# Designing a minibinder against a bacterial NIPSNAP domain-containing protein

Let us begin with the surface our binder covers on this bacterial NIPSNAP domain-containing protein. Part of it is helical and offers aromatic and aliphatic side chains. Beside that lies a strand bearing glutamines, with a cluster of arginines nearby. The binder is an 83-residue miniprotein that lays its first two helices against this surface.

Here is the target: MILEHRTYTFKPGTVDKWMKKYEADGLPVQKRHLNKFVGLYVSELGTLHTTVLMWAYDSLADREARRSAMYADPDWKKFISEVWALDAIQKQEVMIMNPASYSPPL

And here is the starting binder: SRRLTLEAIQDAGVYSDELQEVAYKLGSLRRAATERRGPGAGERLVRQVLRRIGDEAAELLDADPREFKRRAEAAMREVLRRQ

The two are predicted to dock like this:
């Protein structure tokens, strides 16, 4: 399996607003289409105003097919439009990763 | 050929992580300029970046989002360097 690691940097004071929007409207769409939800984590110390969202897939091809299906869902367009309206996210960074052999199974 | 606007980048960003990243960065630049220089400054800064990218690059939103991102980031760096 492969790991998608997505980092979002937020305007101060807006993380909770985005997290509520994601839980209500983003996560349900993604659970319909994507493979394995690993988790959503919020910075407590160090680099603040930051979340890490992780999904796992069988392969790059699996990820591409599933994200294409998600992009075709009208609920995804609605969610993204509403995320834009929050004006909360300042930066998005995406990294696709392979687990080390000694990592817990994805 | 269509005009290059922040709305066009946002609309295409529904289908592209690269274009979402550009749209977020442009939004952040707009906000920072508005806070420093008052109303309208953010919109003028975004227009400067879009002019430097050029309307002909609007075709890349669909055809080559990675190349669009490279050009947009270069334009943002240049505009900010002149600040």
């Amino acid at each position: 399996m492969i790991l998608e690691h997505r980092t979002y940097t937020f305007k101060p004071g807006t993380v909770d607003k985005w997290m509520k929007k994601y839980e209500a409207d983003g996560l349900p769409v993604q659970k319909r289409h994507l493979n394995k939800f690993v988790g959503l984590y919020v910075s407590e110390l160090g680099t603040l105003h930051t979340t890490v969202l992780m999904w796992a897939y069988d392969s790059l091809a699996d990820r591409e097919a599933r994200r294409s299906a998600m992009y075709a869902d009208p609920d995804w367009k609605k969610f993204i439009s509403e995320v834009w309206a929050l004006d909360a996210i300042q930066k998005q960074e995406v990294m696709i990763m392979n687990p080390a052999s000694y990592s817990p199974p994805l | 050929s269509r005009r290059l606007t922040l709305e066009a980048i946002q609309d295409a960003g529904v289908y592209s992580d690269e274009l979402q990243e550009v749209a977020y960065k442009l939004g952040s630049l707009r906000r920072a300029a508005t806070e420093r220089r008052g109303p309208g400054a953010g919109e003028r800064l975004v227009r400067q970046v879009l002019r430097r990218i050029g309307d002909e690059a609007a075709e890349l939103l669909d055809a080559d989002p990675r190349e669009f991102k490279r050009r947009a980031e270069a334009a943002m760096r240049e505009v900010l360097r002149r600040q």

All the structures and binding effects we discuss come from computer prediction, and none has been measured at the bench.

At the outset, the binder's first helix meets target Tyr71, Trp76, Lys77 and Trp84. Its second helix reaches from the target's arginines, past Trp84 and Gln92, to the loop residues Lys11 and Asp87. Each step mutates the best binder so far, which we call the parent sequence, and is judged against it.

Step 1. We start with methionine in place of Tyr24, a second-helix residue that rests against target Trp84, Ile89 and Gln92. The mutation is predicted to be strongly deleterious, and the parent sequence stays. The binder can no longer be placed with confidence. A flexible methionine probably cannot replace a broad ring that spans the target's helix, loop and strand.

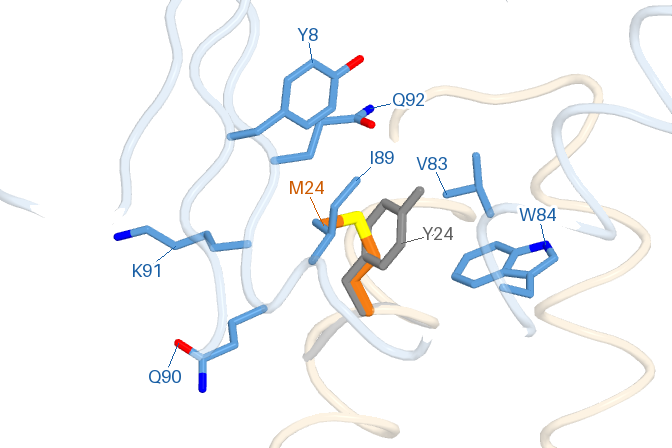
Methionine (new, orange) in place of binder Tyr24 (old, gray), overlaid on the parent's pose, with target residues including Trp84, Ile89 and Gln92 in blue. Throughout, dashed lines are the polar contacts of just the one model drawn; the text goes by what most predictions agree on, which may be fewer bonds.

Step 2. One turn along, we have isoleucine in place of Ser28, which touches target Gln90 and hydrogen-bonds to its backbone. Computed binding goes down sharply, and the mutation is dropped. There is no dependable pose to inspect. Isoleucine removes the hydroxyl and branches right beside the backbone, a shape that may sit awkwardly against the target's strand.

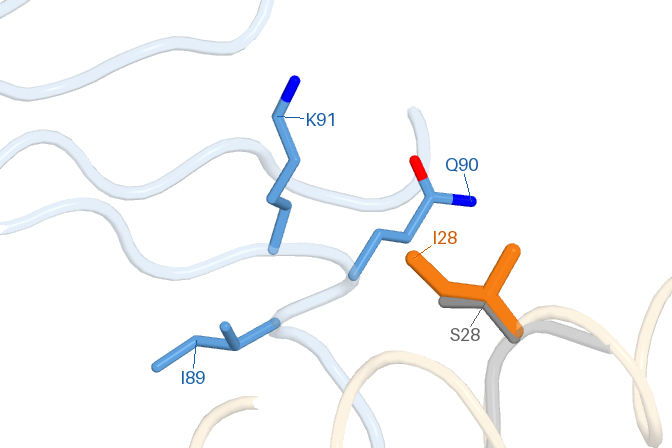
Isoleucine in place of binder Ser28, overlaid on the parent's pose beside target Ile89, Gln90 and Lys91.

Step 3. Now take serine in place of Tyr15 and phenylalanine in place of Ser28. The tyrosine, on the first helix, leans on target Tyr71, while the old serine bonds to the backbone of target Gln90. The pair is predicted to boost binding, and both mutations enter the parent sequence. Ser15 still touches target Tyr71, and Phe28 lies against Gln90 without the hydrogen bond. A flat ring may cover that glutamine well, though we cannot divide the credit.

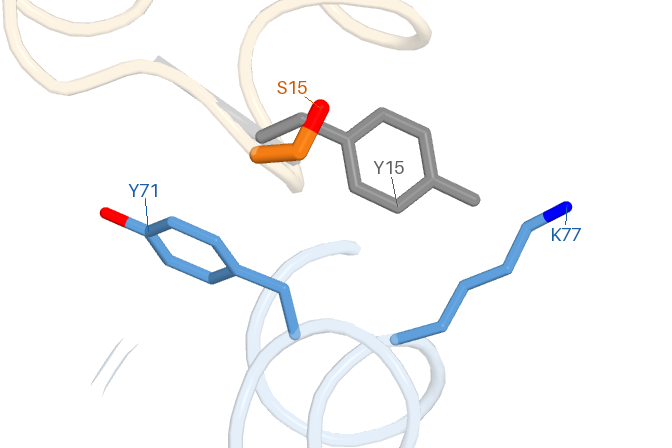
Serine in place of binder Tyr15, with target Tyr71 and Lys77.

Step 4. Next come isoleucine in place of Gln10 and threonine in place of Ala23. The old residues, one on each helix, both contact target Trp84. The modelled interaction gets much weaker, so neither mutation is kept. No reliable complex emerges. Both newcomers branch near the backbone and might crowd the tryptophan or strain their helices.

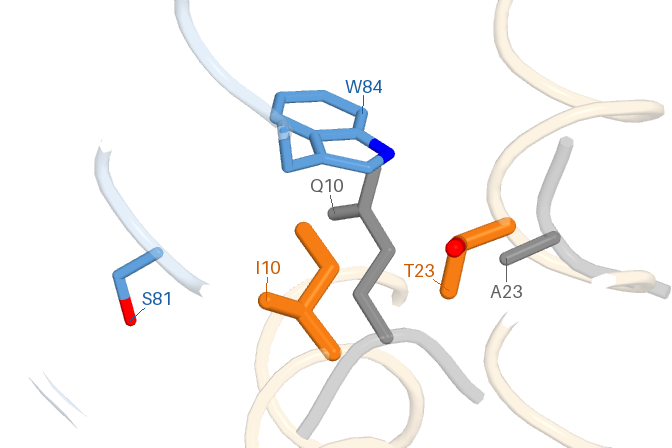
Isoleucine in place of binder Gln10 and threonine in place of Ala23, with target Ser81 and Trp84.

Step 5. Here we have glutamate in place of Gln10, beside target Trp84, and serine back in place of Phe28, which covers target Gln90. Computed binding goes down, and the parent sequence stands. Glu10 keeps the tryptophan contact and adds a hydrogen bond from its backbone, while binder Val14 gains contact with target Ile80. Ser28, however, only grazes Gln90. Losing the ring is a plausible cost, but the new charge could also matter.

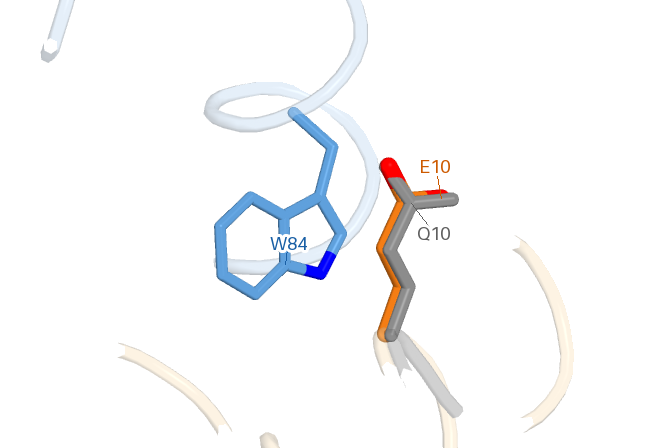
Glutamate in place of binder Gln10, next to target Trp84.

Step 6. Consider tryptophan in place of Ser15, the small residue against target Tyr71. This is predicted to diminish binding greatly, and we keep serine. The binder's placement becomes uncertain. Since both tyrosine and serine can be accommodated here, the larger double ring may simply exceed the available room.

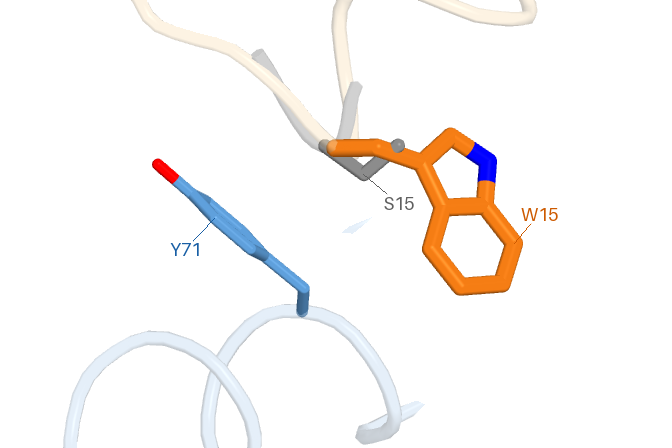
Tryptophan in place of binder Ser15, beside target Tyr71.

Step 7. This step puts tyrosine in place of Val14 and glutamate in place of Lys25. The valine touches target Lys77 and hydrogen-bonds through its backbone to Trp76; the binder's lysine, on the second helix, just brushes target Gln90. The combination is predicted to be beneficial, and both mutations carry forward. Tyr14 retains the valine's contacts and adds target Ile80, while Glu25 remains peripheral. Elsewhere, binder Glu21 gains a hydrogen bond to target Gln92, and binder Arg31 loses contact with the like-charged target Lys11. Added packing and more suitable charge may both contribute.

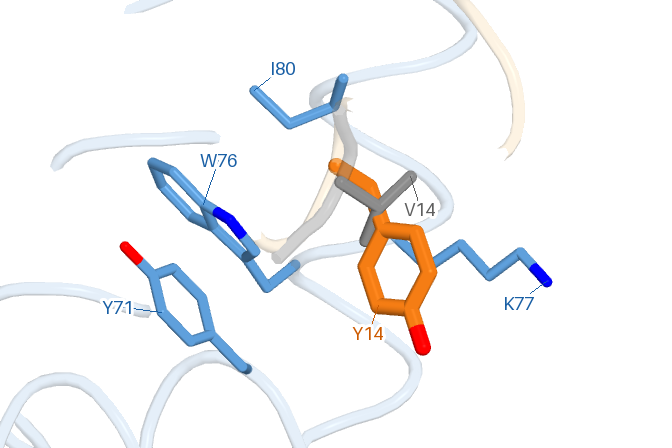
Tyrosine in place of binder Val14, among target Tyr71, Trp76, Lys77 and Ile80.

Step 8. We stay at that position, with glutamine in place of Tyr14, whose target partners are Trp76, Lys77 and Ile80. The modelled interaction gets stronger, and glutamine joins the parent sequence. It keeps the backbone bond and the Ile80 contact, leaves Lys77, and hydrogen-bonds to target Ser81. Around target Trp84, binder Leu6 comes into contact, while Gln10 loses its backbone bond and Gln20 its packing. Binder Arg31 touches target Lys11 again. The gain may reflect the new hydrogen bond, a resettling of the helices, or both.

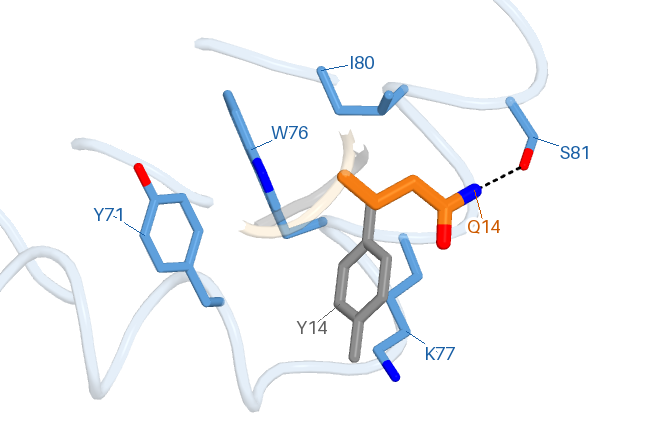
Glutamine in place of binder Tyr14, with target Trp76, Lys77, Ile80 and Ser81.

Step 9. Now we have tyrosine in place of Gln10, which lies on target Trp84, and leucine in place of Gln14, which engages target Trp76, Ile80 and Ser81. Computed binding goes down steeply, and both are discarded. Tyr10 touches Trp84 and Ser81 and bonds to the latter's backbone. But Leu14 holds only Ile80, and binder Leu6 leaves the tryptophan. Perhaps the first helix is displaced, as the loss of the backbone bond to Trp76 suggests.

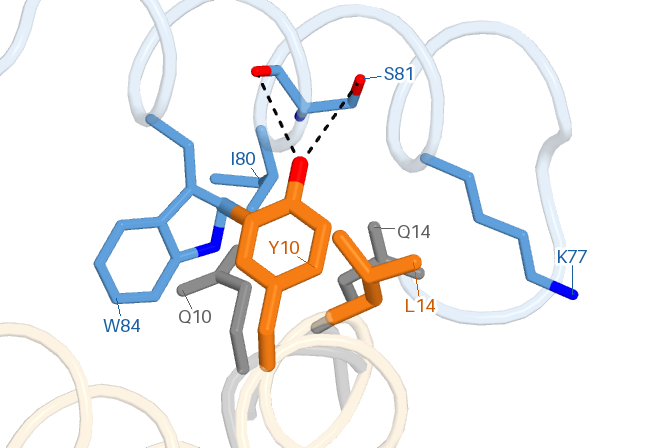
Leucine in place of binder Gln14 and tyrosine in place of Gln10, with target Lys77, Ile80, Ser81 and Trp84.

Step 10. On the second helix, take proline in place of Glu21 and valine in place of Arg31. The glutamate touches and hydrogen-bonds to target Gln92; the arginine lies against target Lys11 and forms a salt bridge with Asp87. Together they are predicted to be severely deleterious, and the parent sequence is unchanged. We get no trustworthy pose. Proline tends to break helices, and valine cannot form a salt bridge, so either could be responsible.

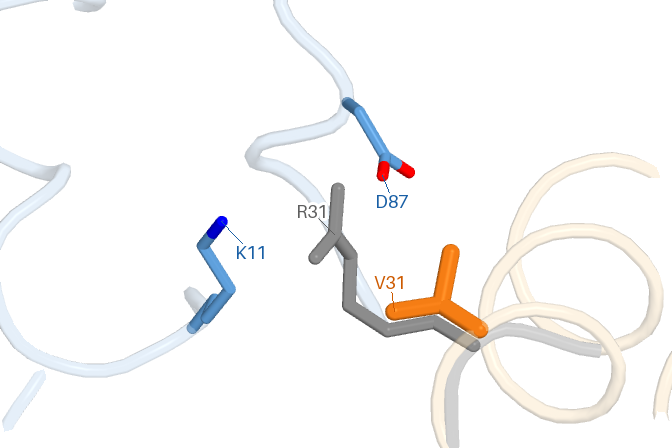
Valine in place of binder Arg31, overlaid on the parent's pose near target Lys11 and Asp87.

Step 11. Tyrosine returns in place of Gln14, along with asparagine in place of Gln20. Gln14 contacts target Trp76, Ile80 and Ser81, whereas Gln20 only skims Ile80, Trp84 and Gln92. The modelled interaction gets far weaker, and both glutamines stay. Tyr14 keeps the backbone bond and touches target Lys77, Ile80 and Ser81, but the hydrogen bond to Ser81 is gone. Asn20 bonds to target Gln92 while binder Glu21 stops doing so, and binder Leu6 loses Trp84. This looks partly like step 8 undone, although asparagine may add its own cost.

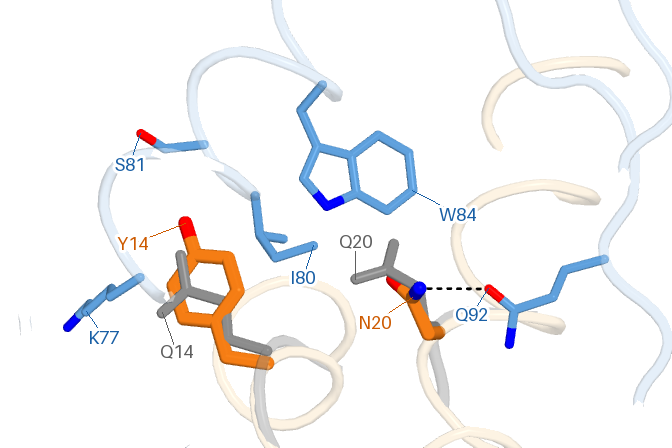
Tyrosine in place of binder Gln14 and asparagine in place of Gln20, with target Lys77, Ile80, Ser81, Trp84 and Gln92.

Step 12. Next are aspartate in place of Glu25, which scarcely reaches target Gln90, and isoleucine in place of Arg31, the partner of target Asp87. The pair is predicted to diminish binding greatly and is set aside. Without a convincing complex we can only infer the cause. The missing salt bridge is one candidate, and aspartate's poorer fit to helices is another.

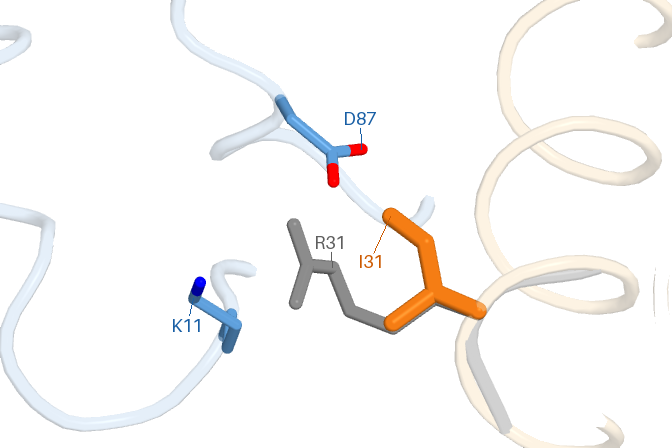
Isoleucine in place of binder Arg31, overlaid on the parent's pose with target Lys11 and Asp87.

Step 13. Consider glutamate in place of Gln10 and phenylalanine in place of Tyr24. Both old residues touch target Trp84, and the tyrosine also meets Ile89 and Gln92. Computed binding goes down a long way, so neither is adopted. The binder finds no well-defined position. Glu10 allowed a pose in step 5, which casts suspicion on the lost tyrosine hydroxyl, but the background differs and the contacts do not explain so large an effect.

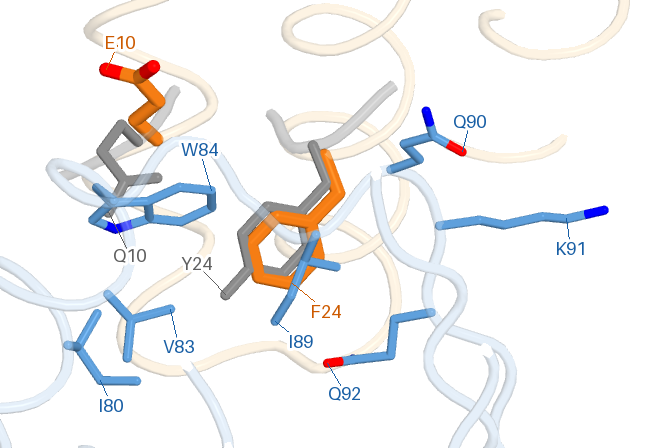
Phenylalanine in place of binder Tyr24 and glutamate in place of Gln10, with target residues including Trp84, Ile89 and Gln92.

Step 14. Now leucine appears in place of both Ala23, against target Trp84, and Phe28, against target Gln90. This is predicted to be highly deleterious, and we retain the parent sequence. The arrangement of the complex is left in doubt. Leucine may be too bulky at position 23, or a poor substitute for the flat ring at 28.

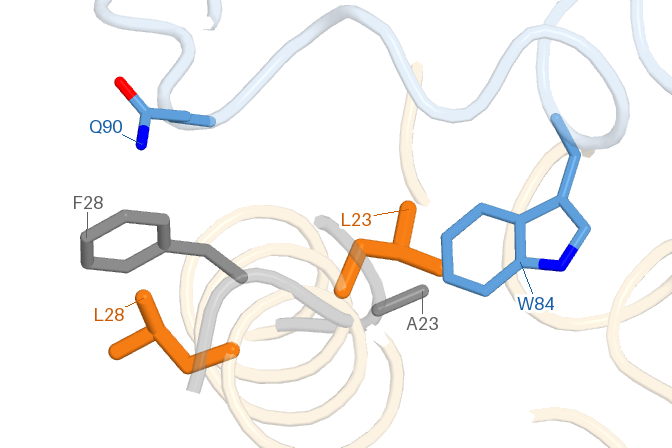
Leucines in place of binder Ala23 and Phe28, with target Trp84 and Gln90.

Step 15. Here we have serine in place of Thr5, glutamate in place of Asp11 and threonine in place of Gln14. Thr5, in a loop, and Asp11, on the first helix, make no lasting target contact; Gln14 meets target Trp76, Ile80 and Ser81. Computed binding goes up, and all three pass into the parent sequence. Glu11 forms a salt bridge with target Lys77, plausibly because it reaches farther than aspartate. Thr14 gives up the Ser81 bond, keeps Trp76 and Ile80, and touches Lys77, while Ser5 still has no steady partner. The salt bridge is an attractive explanation, but it is not tested alone.

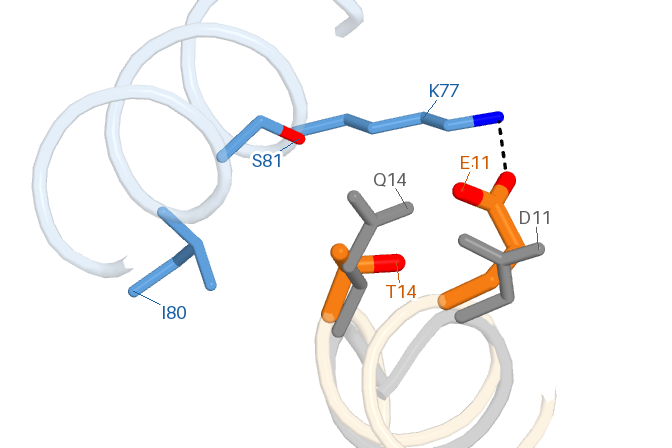
Threonine in place of binder Gln14 and glutamate in place of Asp11, with target Lys77, Ile80 and Ser81.

Step 16. Take tyrosine in place of Asp17 and tryptophan in place of Tyr24. The aspartate, though near the like-charged target Glu4, forms salt bridges with target Arg6, Arg63 and Arg67 and hydrogen-bonds to Gln92. Tyr24 rests on target Trp84, Ile89 and Gln92. The modelled interaction gets much weaker, and both mutations are rejected. No credible pose remains. The arginines lose their countercharge, which is probably costly, and the larger ring at 24 may also fit badly.

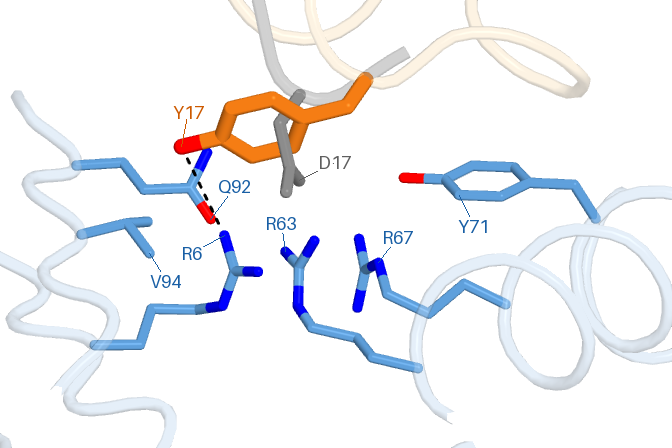
Tyrosine in place of binder Asp17, with target residues including Arg6, Arg63, Arg67 and Gln92.

Step 17. Now we have tyrosine in place of Arg31, which touches target Lys11 and pairs with Asp87. The mutation is predicted to diminish binding, so arginine stays. Tyr31 still lies against Lys11 and removes the like-charge pairing, but it loses the salt bridge. This single mutation suggests that attraction to Asp87 outweighs repulsion from Lys11.

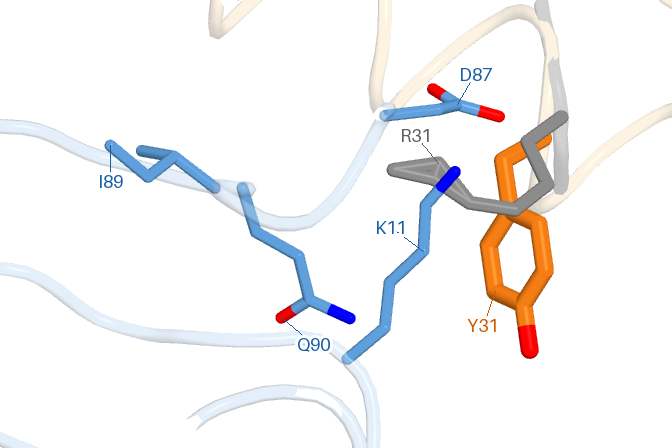
Tyrosine in place of binder Arg31, with target Lys11, Asp87, Ile89 and Gln90.

Step 18. This step puts leucine in place of Ala23, beside target Trp84, and histidine in place of Arg31, beside target Lys11 and Asp87. Computed binding goes down sharply, and neither is carried forward. The binder cannot be reliably positioned. Histidine is shorter than arginine and mostly uncharged, and leucine may crowd the tryptophan; we cannot separate their effects.

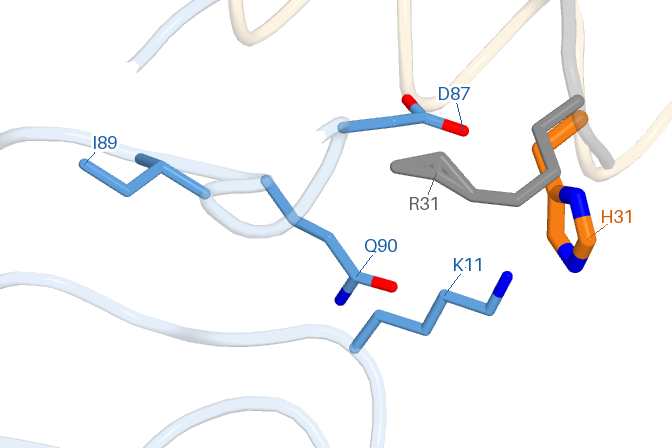
Histidine in place of binder Arg31, overlaid on the parent's pose with target Lys11, Asp87, Ile89 and Gln90.

Our best design is therefore the one from step 15: SRRLSLEAIQEAGTSSDELQEVAYELGFLRRAATERRGPGAGERLVRQVLRRIGDEAAELLDADPREFKRRAEAAMREVLRRQ

It differs from the start at Ser5, Glu11, Thr14, Ser15, Glu25 and Phe28. Its predicted binding is far better, and its interface is modelled with confidence.

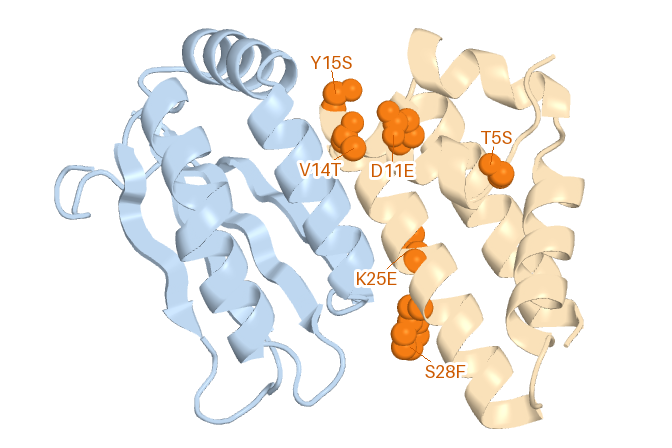
The whole final complex, with the target pale blue, the binder pale orange and side chains that differ from the start as orange spheres.

So what does this target want from a binder? The predictions favor complementary charges: binder Asp17 at the target's arginine cluster, Glu11 at target Lys77, and Arg31 at target Asp87, although only the last is tested alone. They favor surrounding target Trp84 with binder Leu6, Gln10, a small Ala23 and Tyr24, whose ring also reaches target Ile89 and Gln92. Along the strand, they favor binder Glu21 bonding to target Gln92 and Phe28 lying on target Gln90.

Binder position 14 accepts several side chains, and the favored designs combine a polar one with the backbone bond to target Trp76 and contact with Ile80. At binder position 15, a small serine suffices.

The predictions argue directly against tryptophan at binder position 15, methionine at 24, isoleucine at 28 and tyrosine at 31. More tentatively, because those mutations come in pairs, they also argue against enlarging Ala23, removing the charge of Asp17, or putting proline into the second helix.